Mutating a nanobody against an Acinetobacter AraC family protein

The target is the AraC family transcriptional regulator ligand-binding domain-containing protein from Acinetobacter nosocomialis.

Target sequence, possibly a single domain: MLEFQDYLRAPSSVQLLLELGDQLNIQRTHLLAGTGLTLTRLNDTNSVVTPDEELGVINNLIKILSAHTAGLGLITGFNHQLTTYGILGYALMSSATGLEAMQLVQRYLALTYTFVKINFQQKNKECMICFTEPVGLTQELQRFVLERAMAATLRVISDIYEGSFQLDAFHLKYGEPESCLLNIPKEYLGAPIQFNQKENILKFNSSQLLHTLPHVKPNTAAMCERL

Starting nanobody, numbered sequentially rather than by an antibody scheme: QVQLQESGGGLVQAGGSLRLSCAASGQTSGLDVVGWFRQAPGKEREFVALIRWSSDSTYYADSVQGRFTISRDNAETTVYLQMNSLKPEDTAVYYCAAILFDSPGYHEEGLYWGQGTQVTVSS

Predicted complex (target, then binder):
């Protein structure tokens, strides 16, 4: 449902939208028009952004580009970093295993910077991350936020695994972009980005969840205990 | 709501040590992540270290790895930052931050900050 509209967020996701606009030669003032946001407010470390303010920026982008926005959510999402999510991003880096990290993603990441429901499922050796569009948005907005959520999730996973994560499927139910002002990668983490699929799903082999993540460093206390 | 109170800051010579404390009070059920950030004059607030309440998992910024240790005390709902081998560049206001599981999400309303404690490292 529209549960995301009751919470505030840090300005970093809007900053990434402005950076996308820069790449497309769109003035930042045009992206912020009518939203209530200013550059001063977005540069304030302690400021917050409402869901409606962020959606206003995305909607301005869609209007300016006259529906040439297909695929741009993916590009924006791949530019998210762990630091984009503040302390939550660093909490993901504290995870010892991929399973712990995915549990955090399901619990918390769906409530930050995303307008979509993210659901983790595991069956036998296959894990799936399913993305559900929010109700009450136009089709163009739904596509953009869905693309962004899927790409940002994978970028976060890639950062946690230091690029070693292998994806089995990257499925979007939307049509292929007929034109895109920026180059969309044909694959990510070893899987082709496939359009016209039944659902918005990421799939991967579950064995990767059981291994210790690369960021986990040897504990000095554990070494001392062995001595 | 939750209140975070930092203590233990002060003036110390380079190479010295300090131990910061962050005491959490109020509705602390659901406390999940507690961490430290710092802000030097004229710089952006930056991450230092965090600990997961459920697992004691920790994570450190590269600049403090091996010198700083984060830990907690279940009985007092308190998180500590042991800072060893301090350098003048560690001079900053140190802020405690927390995320609670039962908050309405990770938004600024679900993220709590302390008032900060000054750490000054003299050369």
């Amino acid at each position: 449902m529209l549960e995301f509209q009751d919470y505030l967020r840090a300005p970093s996701s809007v900053q990434l939208l402005l950076e996308l606009g820069d790449q497309l030669n769109i003035q930042r003032t045009h992206l912020l028009a009518g939203t209530g946001l200013t550059l001063t407010r977005l540069n304030d470390t302690n400021s917050v952004v409402t869901p409606d303010e962020e959606l206003g920026v995305i909607n301005n982008l869609i209007k300016i580009l006259s529906a040439h926005t297909a695929g741009l959510g993916l590009i924006t999402g791949f530019n998210h970093q762990l630091t984009t999510y503040g302390i939550l991003g660093y909490a993901l880096m504290s995870s010892a295993t991929g399973l712990e990290a995915m549990q955090l993603v399901q619990r918390y990441l769906a409530l930050t910077y995303t307008f979509v429901k993210i659901n983790f499922q595991q069956k036998n050796k296959e894990c799936m991350i399913c993305f559900t569009e929010p109700v009450g948005l136009t089709q163009e907005l739904q596509r953009f936020v869905l693309e962004r959520a899927m790409a940002a999730t994978l970028r976060v996973i890639s950062d946690i695994y230091e690029g070693s994560f292998q994806l089995d499927a990257f499925h979007l139910k939307y049509g292929e972009p007929e034109s895109c002002l920026l180059n969309i990668p044909k694959e990510y983490l070893g899987a082709p980005i496939q359009f016209n699929q039944k659902e918005n799903i990421l799939k991967f082999n579950s064995s990767q969840l059981l291994h210790t993540l690369p960021h986990v460093k040897p504990n000095t206390a554990a070494m001392c205990e062995r001595l | 709501q939750v209140q975070l109170q930092e203590s233990g800051g002060g003036l110390v010579q380079a190479g010295g040590s300090l131990r910061l404390s962050c005491a959490a009070s109020g509705q602390t059920s659901g406390l999940d992540v507690v961490g430290w950030f710092r802000q030097a004059p004229g710089k952006e607030r930056e991450f230092v270290a965090l600990i997961r309440w459920s697992s004691d998992s920790t994570y450190y910024a590269d600049s403090v790895q091996g010198r700083f240790t984060i830990s907690r005390d279940n009985a007092e709902t308190t998180v500590y930052l042991q800072m060893n081998s301090l350098k003048p560049e560690d001079t900053a206001v140190y802020y405690c931050a927390a995320i609670l599981f039962d908050s309405p999400g990770y938004h600024e309303e679900g993220l709590y900050w302390g008032q900060g404690t000054q750490v000054t490292v003299s050369s």

Every structure and binding outcome here is computed, not measured.

The first design combines D32E and D56G. The binder's Asp32, in CDR1, lies against target Tyr108 and hydrogen bonds to it, while Asp56 in CDR2 has no lasting contact. The predicted effect on binding is favorable, so this becomes the parent sequence. Glu32 keeps the Tyr108 interactions and adds a salt bridge to target Arg107. The pose shifts: binder Arg52 trades packing on target Leu104 for a hydrogen bond to Ser95, and binder Ser57 eases off target Ser94. Glutamate's extra methylene plausibly brings the charge within reach of the arginine, though D56G may also contribute.

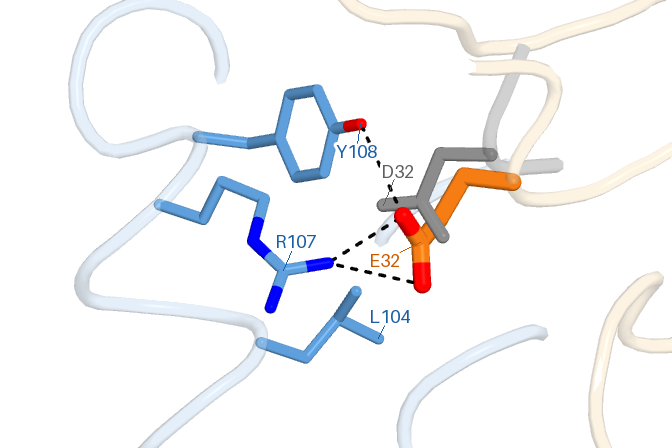
D32E, with the old side chain in gray, the new one in orange, and target Leu104, Arg107 and Tyr108 in blue. Each close-up shows one of several predicted models, with close polar atoms joined by dashes; the text follows the consensus of the predictions, so the two can differ.

The next design carries V33I, S55G, A98K and E109A. Binder Val33 rests on target Ile87 and Ala91, and binder Glu109 meets target Leu8 and Leu111 while hydrogen bonding to the Arg9 backbone. The other two residues make no steady contact. Modelled binding moves sharply downward from the parent sequence. No reliable pose emerges, so crowding at position 33 and the lost Glu109 contacts are only candidate causes.

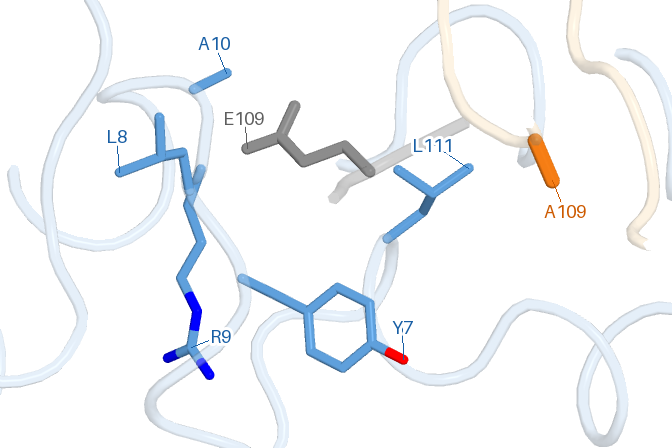
E109A overlaid on the parent's pose, near target Leu8, Arg9 and Leu111.

L50H and A98M come together. Leu50 in CDR2 sits against target Tyr90 and Ala91, whereas Ala98 in CDR3 has no stable partner. Predicted binding comes out far weaker than for the parent sequence, and the nanobody cannot be placed with confidence. A polar imidazole may suit that hydrophobic surface poorly, but the methionine could also be responsible.

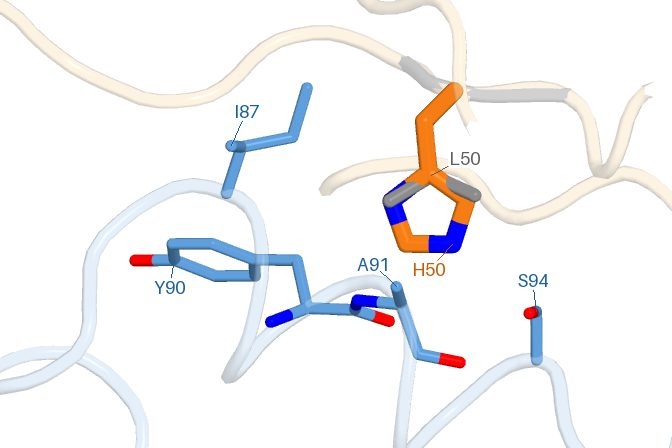
L50H overlaid on the parent's pose, with target Ile87, Tyr90, Ala91 and Ser94.

I99V and E108W both alter CDR3. Ile99 contacts target Ile87, Leu88, Tyr108 and Leu111, and Glu108 only grazes target Leu8. If the binder takes on this pair, its engagement is expected to be impaired. The resulting pose is uncertain. Valine may underfill the hydrophobic patch, although its effect cannot be separated from the tryptophan's.

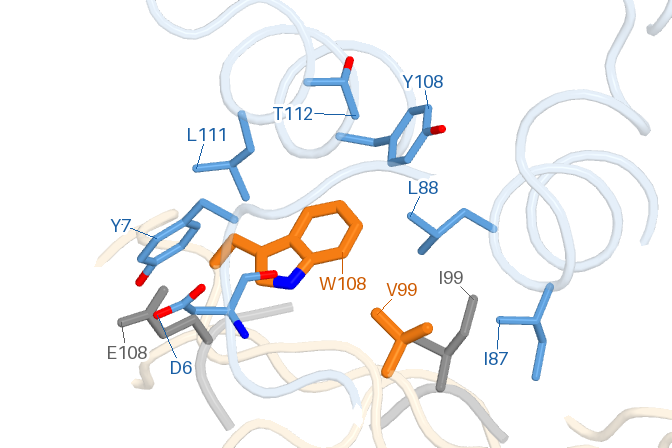
I99V and E108W, with target Tyr7, Ile87, Leu88, Tyr108 and Leu111.

L100F and F101W enlarge two CDR3 residues that each brush target Tyr108. The prediction places this design below the parent sequence. There is no dependable pose to explain why, but the loop may lack room for both larger side chains.

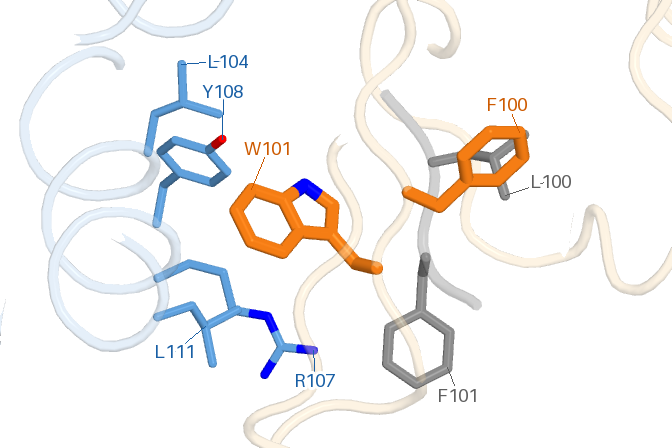
L100F and F101W, with target Leu104, Arg107, Tyr108 and Leu111.

Y59W is a single mutation in CDR2, where Tyr59 lies across target Tyr90, Met93 and Ser94. Applied to the parent sequence, it is predicted to disfavor binding. Trp59 retains those partners and also reaches target His215, so the contacts do not explain the decline. Touching more of the target does not guarantee a better fit.

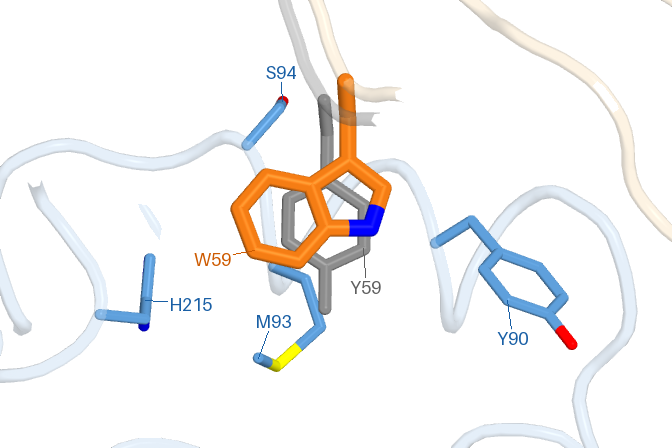
Y59W beside target Tyr90, Met93, Ser94 and His215.

I99L swaps in an isomer at the CDR3 position touching target Ile87, Leu88, Tyr108 and Leu111. Its computed effect on binding is favorable, and it joins D32E and D56G in the parent sequence. Leu99 packs against just Ile87 and Leu88, while binder Arg52 gains contact with target Ser94 and a hydrogen bond to the Ala91 backbone. With size and hydrophobicity essentially unchanged, shape is the likely reason. Moving the branch point away from the backbone may let the neighboring interface settle better.

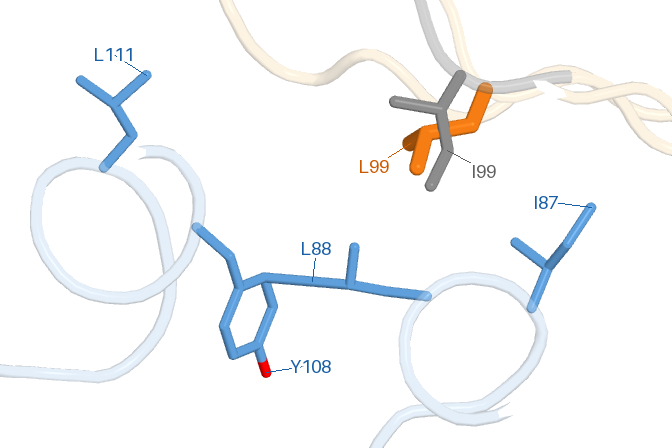
I99L among target Ile87, Leu88, Tyr108 and Leu111.

Next are R52Y, S57F, E109M and L111V. Binder Arg52 leans on target Ser94 and hydrogen bonds to it, to Ser95 and to the Ala91 backbone. Binder Ser57, Glu109 and Leu111 skim target Ser94, Leu8 and Ile87, respectively. Per the model, binding moves downward. In a shifted pose, Phe57, Met109 and Val111 find target Arg226, Tyr108 and Ile87, respectively. Tyr52 keeps the bonds to Ala91 and Ser94 but drops the Ser95 bond and Ser94 packing, and binder Leu50 leaves target Ala91. The added packing may not compensate for the arginine, whose guanidinium can serve several acceptors at once.

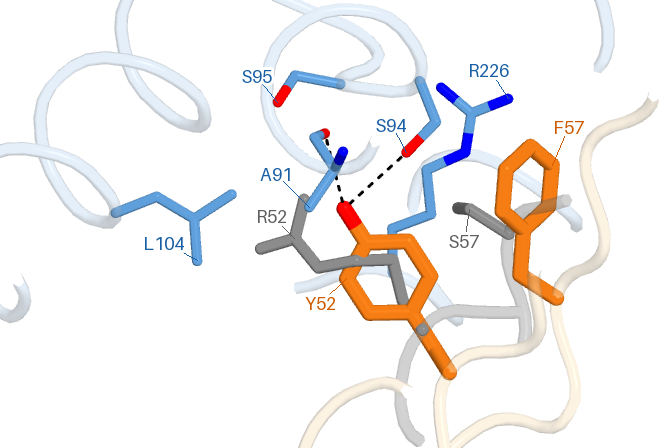
R52Y and S57F, with target Ala91, Ser94, Ser95 and Arg226.

L50N and L111S make two binder leucines polar. The first covers target Tyr90 and Ala91, and the second hardly reaches target Ile87. Computed binding comes out much weaker than for the parent sequence. Asn50 hydrogen bonds to the Tyr90 backbone, and Ser111 stays marginal. The pose moves, and binder Arg52 gives up target Ala91 and Ser94 for the Glu100 backbone. As with L50H, the result suggests that position 50 needs a nonpolar side chain, though neither mutation appears alone.

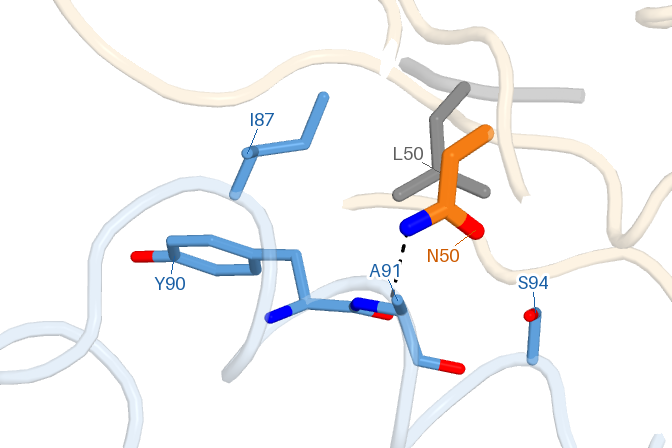
L50N with target Ile87, Tyr90, Ala91 and Ser94.

A98D and F101Y change CDR3, where Ala98 now lightly touches target Ile87 and Phe101 rests on target Arg107. With these mutations, the binder's engagement is expected to be severely impaired. No trustworthy pose is found. Lysine, methionine and aspartate at position 98 have each accompanied a large drop, which hints that the base of the loop needs a small residue, although other mutations are present each time.

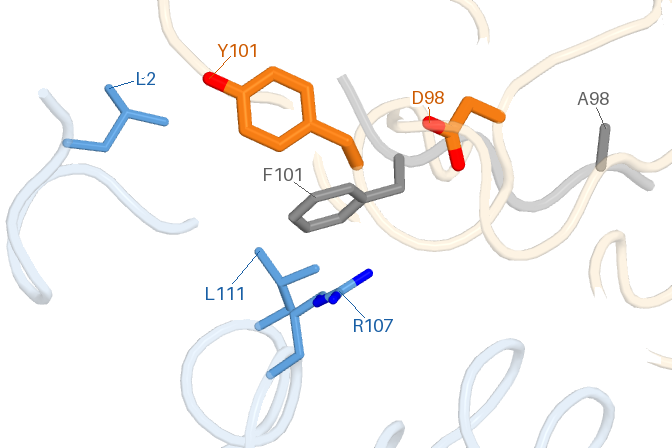
A98D and F101Y, with target Leu2, Arg107 and Leu111.

L111E puts a charge at binder Leu111, which has only glancing contact with target Ile87. The model places it about level with the parent sequence, and it is not kept. Glu111 packs against target Ile87 and Leu111 in a shifted pose, where binder Glu32 gains target Leu104 and binder Leu50 loses target Ala91. These changes may roughly cancel.

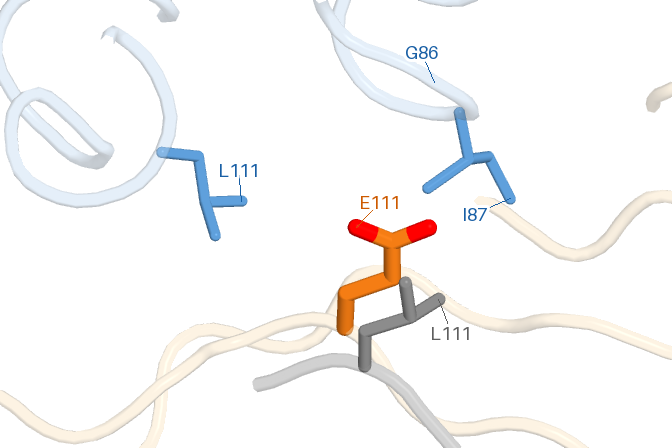
The binder's L111E, with target Gly86, Ile87 and Leu111.

Another design combines E32D, F101L, H107N and E108I. On the binder, Glu32 forms the salt bridge to target Arg107, Phe101 lies against that same arginine, His107 has no steady partner, and Glu108 grazes target Leu8. Applied to the parent sequence, the set strongly disfavors predicted binding. Leu101 contacts target Arg107 and Tyr108, and Asn107 reaches target Tyr7. However, Asp32 makes no salt bridge, and binder Arg52 loses its hydrogen bonds to target Ala91, Ser94 and Ser95. The polar losses probably outweigh the gains.

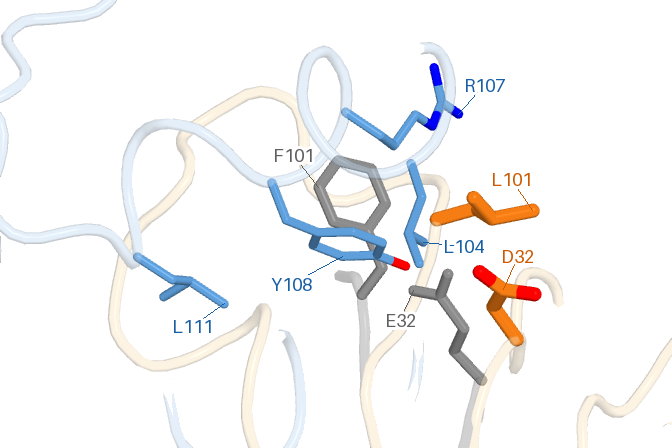
E32D and F101L, with target Leu104, Arg107, Tyr108 and Leu111.

Y59W returns alongside A97S, E108R and E109A. Binder Tyr59 contacts target Tyr90, Met93 and Ser94, while in CDR3 Ala97 brushes target Ile87 and both glutamates brush target Leu8. The predicted effect on binding is about neutral, so the parent sequence stands. As the pose shifts, Trp59 exchanges target Tyr90 for His215, Ser97 meets Ile87, Ala109 meets target Tyr108, and Arg108 stays peripheral. Binder Leu50 and Arg52 each lose some packing, which may offset the new contacts.

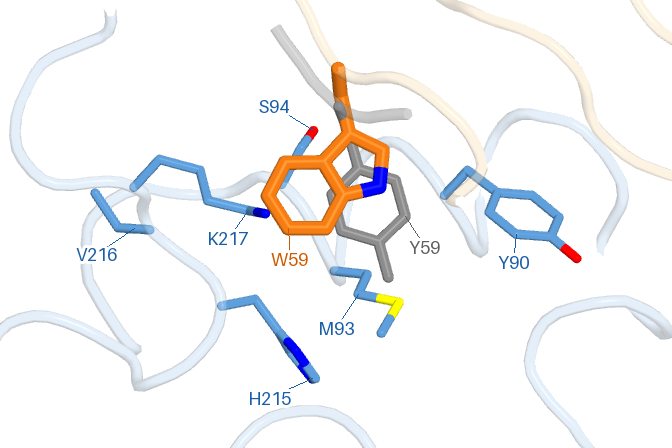
Y59W with target Tyr90, Met93, Ser94 and His215.

V33I is now paired with S57Y. Val33 in CDR1 lies against target Ile87 and Ala91, and Ser57 in CDR2 just reaches target Ser94. Predicted binding comes out far weaker than for the parent sequence, with no reliable pose to show the new contacts. Both designs containing V33I drop steeply, which suggests little room for even one more carbon there. The mutation never appears alone, though, and the bulky Tyr57 could also be responsible.

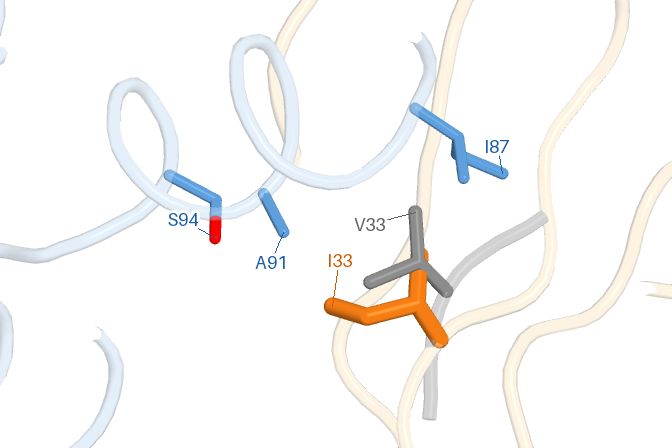
V33I with target Ile87, Ala91 and Ser94.

S57V, Y59I, F101L and E109N span CDR2 and CDR3. Binder Ser57 and Glu109 only skim target Ser94 and Leu8, respectively, while Tyr59 covers target Tyr90, Met93 and Ser94 and Phe101 sits on target Arg107. Modelled binding moves upward, and all four mutations enter the parent sequence. In the adjusted pose, Val57 packs against target Ser94, Ile59 against Met93 and Ser94, Leu101 against Arg107 and Tyr108, and Asn109 against Ala110 and Leu111. Binder Glu32 adds target Leu104, and framework Arg45 adds target Thr45. Compact aliphatic side chains may follow this helical surface more closely, but no single mutation can be credited.

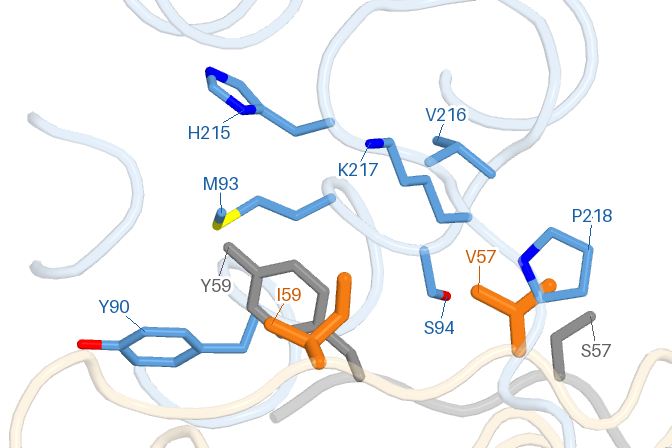
Y59I and S57V, with target Tyr90, Met93, Ser94 and His215.

S54Y, V57L, L100F and G110F each enlarge a binder residue. In CDR2, Ser54 has no lasting contact and Val57 rests on target Ser94. In CDR3, Leu100 makes a backbone hydrogen bond to target Tyr108, which Gly110 also brushes. The prediction places this design far below the parent sequence. The pose shifts, bringing Phe110 onto target Tyr108 and framework Phe37 onto target Tyr90. Meanwhile Tyr54 finds no steady partner, Leu57 only skims target Ser94 and Glu100, and Phe100 lacks the backbone bond. Binder Asn109 and Leu111 both leave target Leu111. The combined bulk may push the loops out of their closer fit.

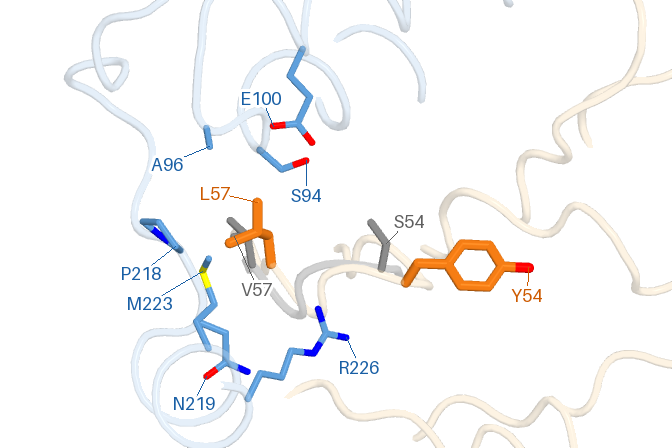
V57L and S54Y, with target Ser94, Glu100, Asn219 and Arg226.

E32Y changes only the CDR1 glutamate, which lies against target Leu104 and Tyr108, hydrogen bonds to Tyr108 and forms the salt bridge to Arg107. If the binder takes on this mutation, its engagement is expected to be greatly impaired. Tyr32 packs against target Ala91 and Leu104 in a shifted pose but makes neither polar interaction, and binder Arg52 swaps its hydrogen bond to target Ser95 for one to the Ser94 backbone. Taken with the aspartate designs, this suggests that position 32 needs both a negative charge and the length to deliver it.

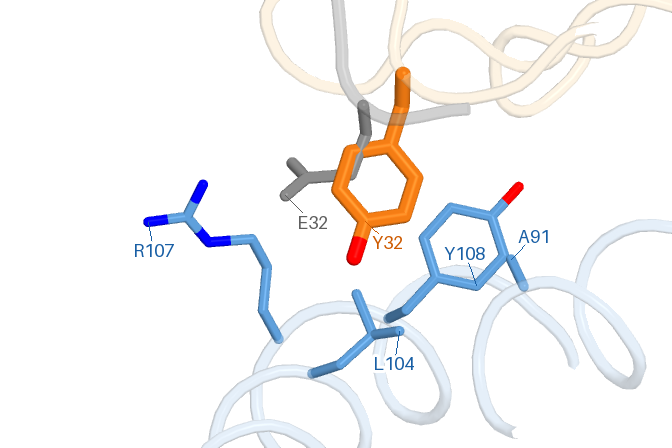
E32Y with target Ala91, Leu104, Arg107 and Tyr108.

The best design overall carries D32E, D56G, S57V, Y59I, I99L, F101L and E109N. It is predicted to bind far better than the starting nanobody, and its interface is modelled with confidence.

Final sequence: QVQLQESGGGLVQAGGSLRLSCAASGQTSGLEVVGWFRQAPGKEREFVALIRWSSGVTIYADSVQGRFTISRDNAETTVYLQMNSLKPEDTAVYYCAALLLDSPGYHENGLYWGQGTQVTVSS

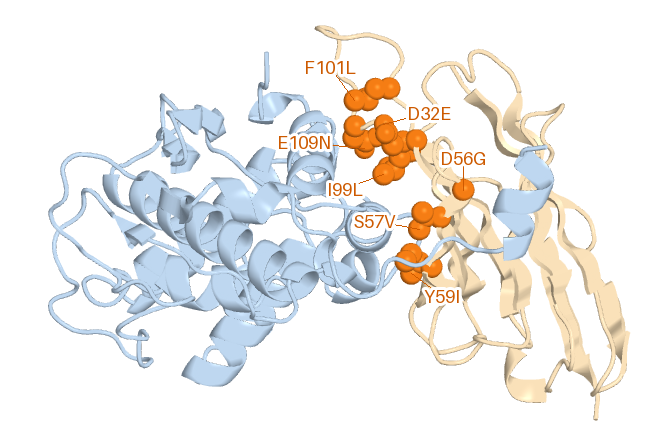
The whole final complex, with the target in pale blue, the binder in pale orange, and side chains that differ from the start as orange spheres.

For this target, the predictions favor a closely fitted hydrophobic center flanked by two charged anchors. Binder Val33, Leu50 and Leu99, helped by framework Phe37 and Phe47, cover target Ile87, Leu88, Tyr90 and Ala91, with leucine preferred over isoleucine at position 99. One anchor is a glutamate at position 32, reaching target Arg107 and Tyr108. The other is an arginine at 52, which hydrogen bonds to target Ala91, Ser94 and Ser95 and, in the final design, forms a salt bridge to target Glu100. Around these, the favored combination has aliphatic side chains at binder positions 57, 59 and 101 and asparagine at 109, with the backbone of binder Leu100 bonded to target Tyr108.

The predictions disfavor designs that shorten or neutralize the binder's Glu32, make position 50 polar, enlarge 33 or 98, or put an aromatic ring at 57 or 100. The preferences at 32 and 99 are supported by single mutations, while most of the others are inferred from mutations made together and are less certain. Throughout, the models favor keeping the central fit and both anchors over adding bulk to collect contacts at the edge.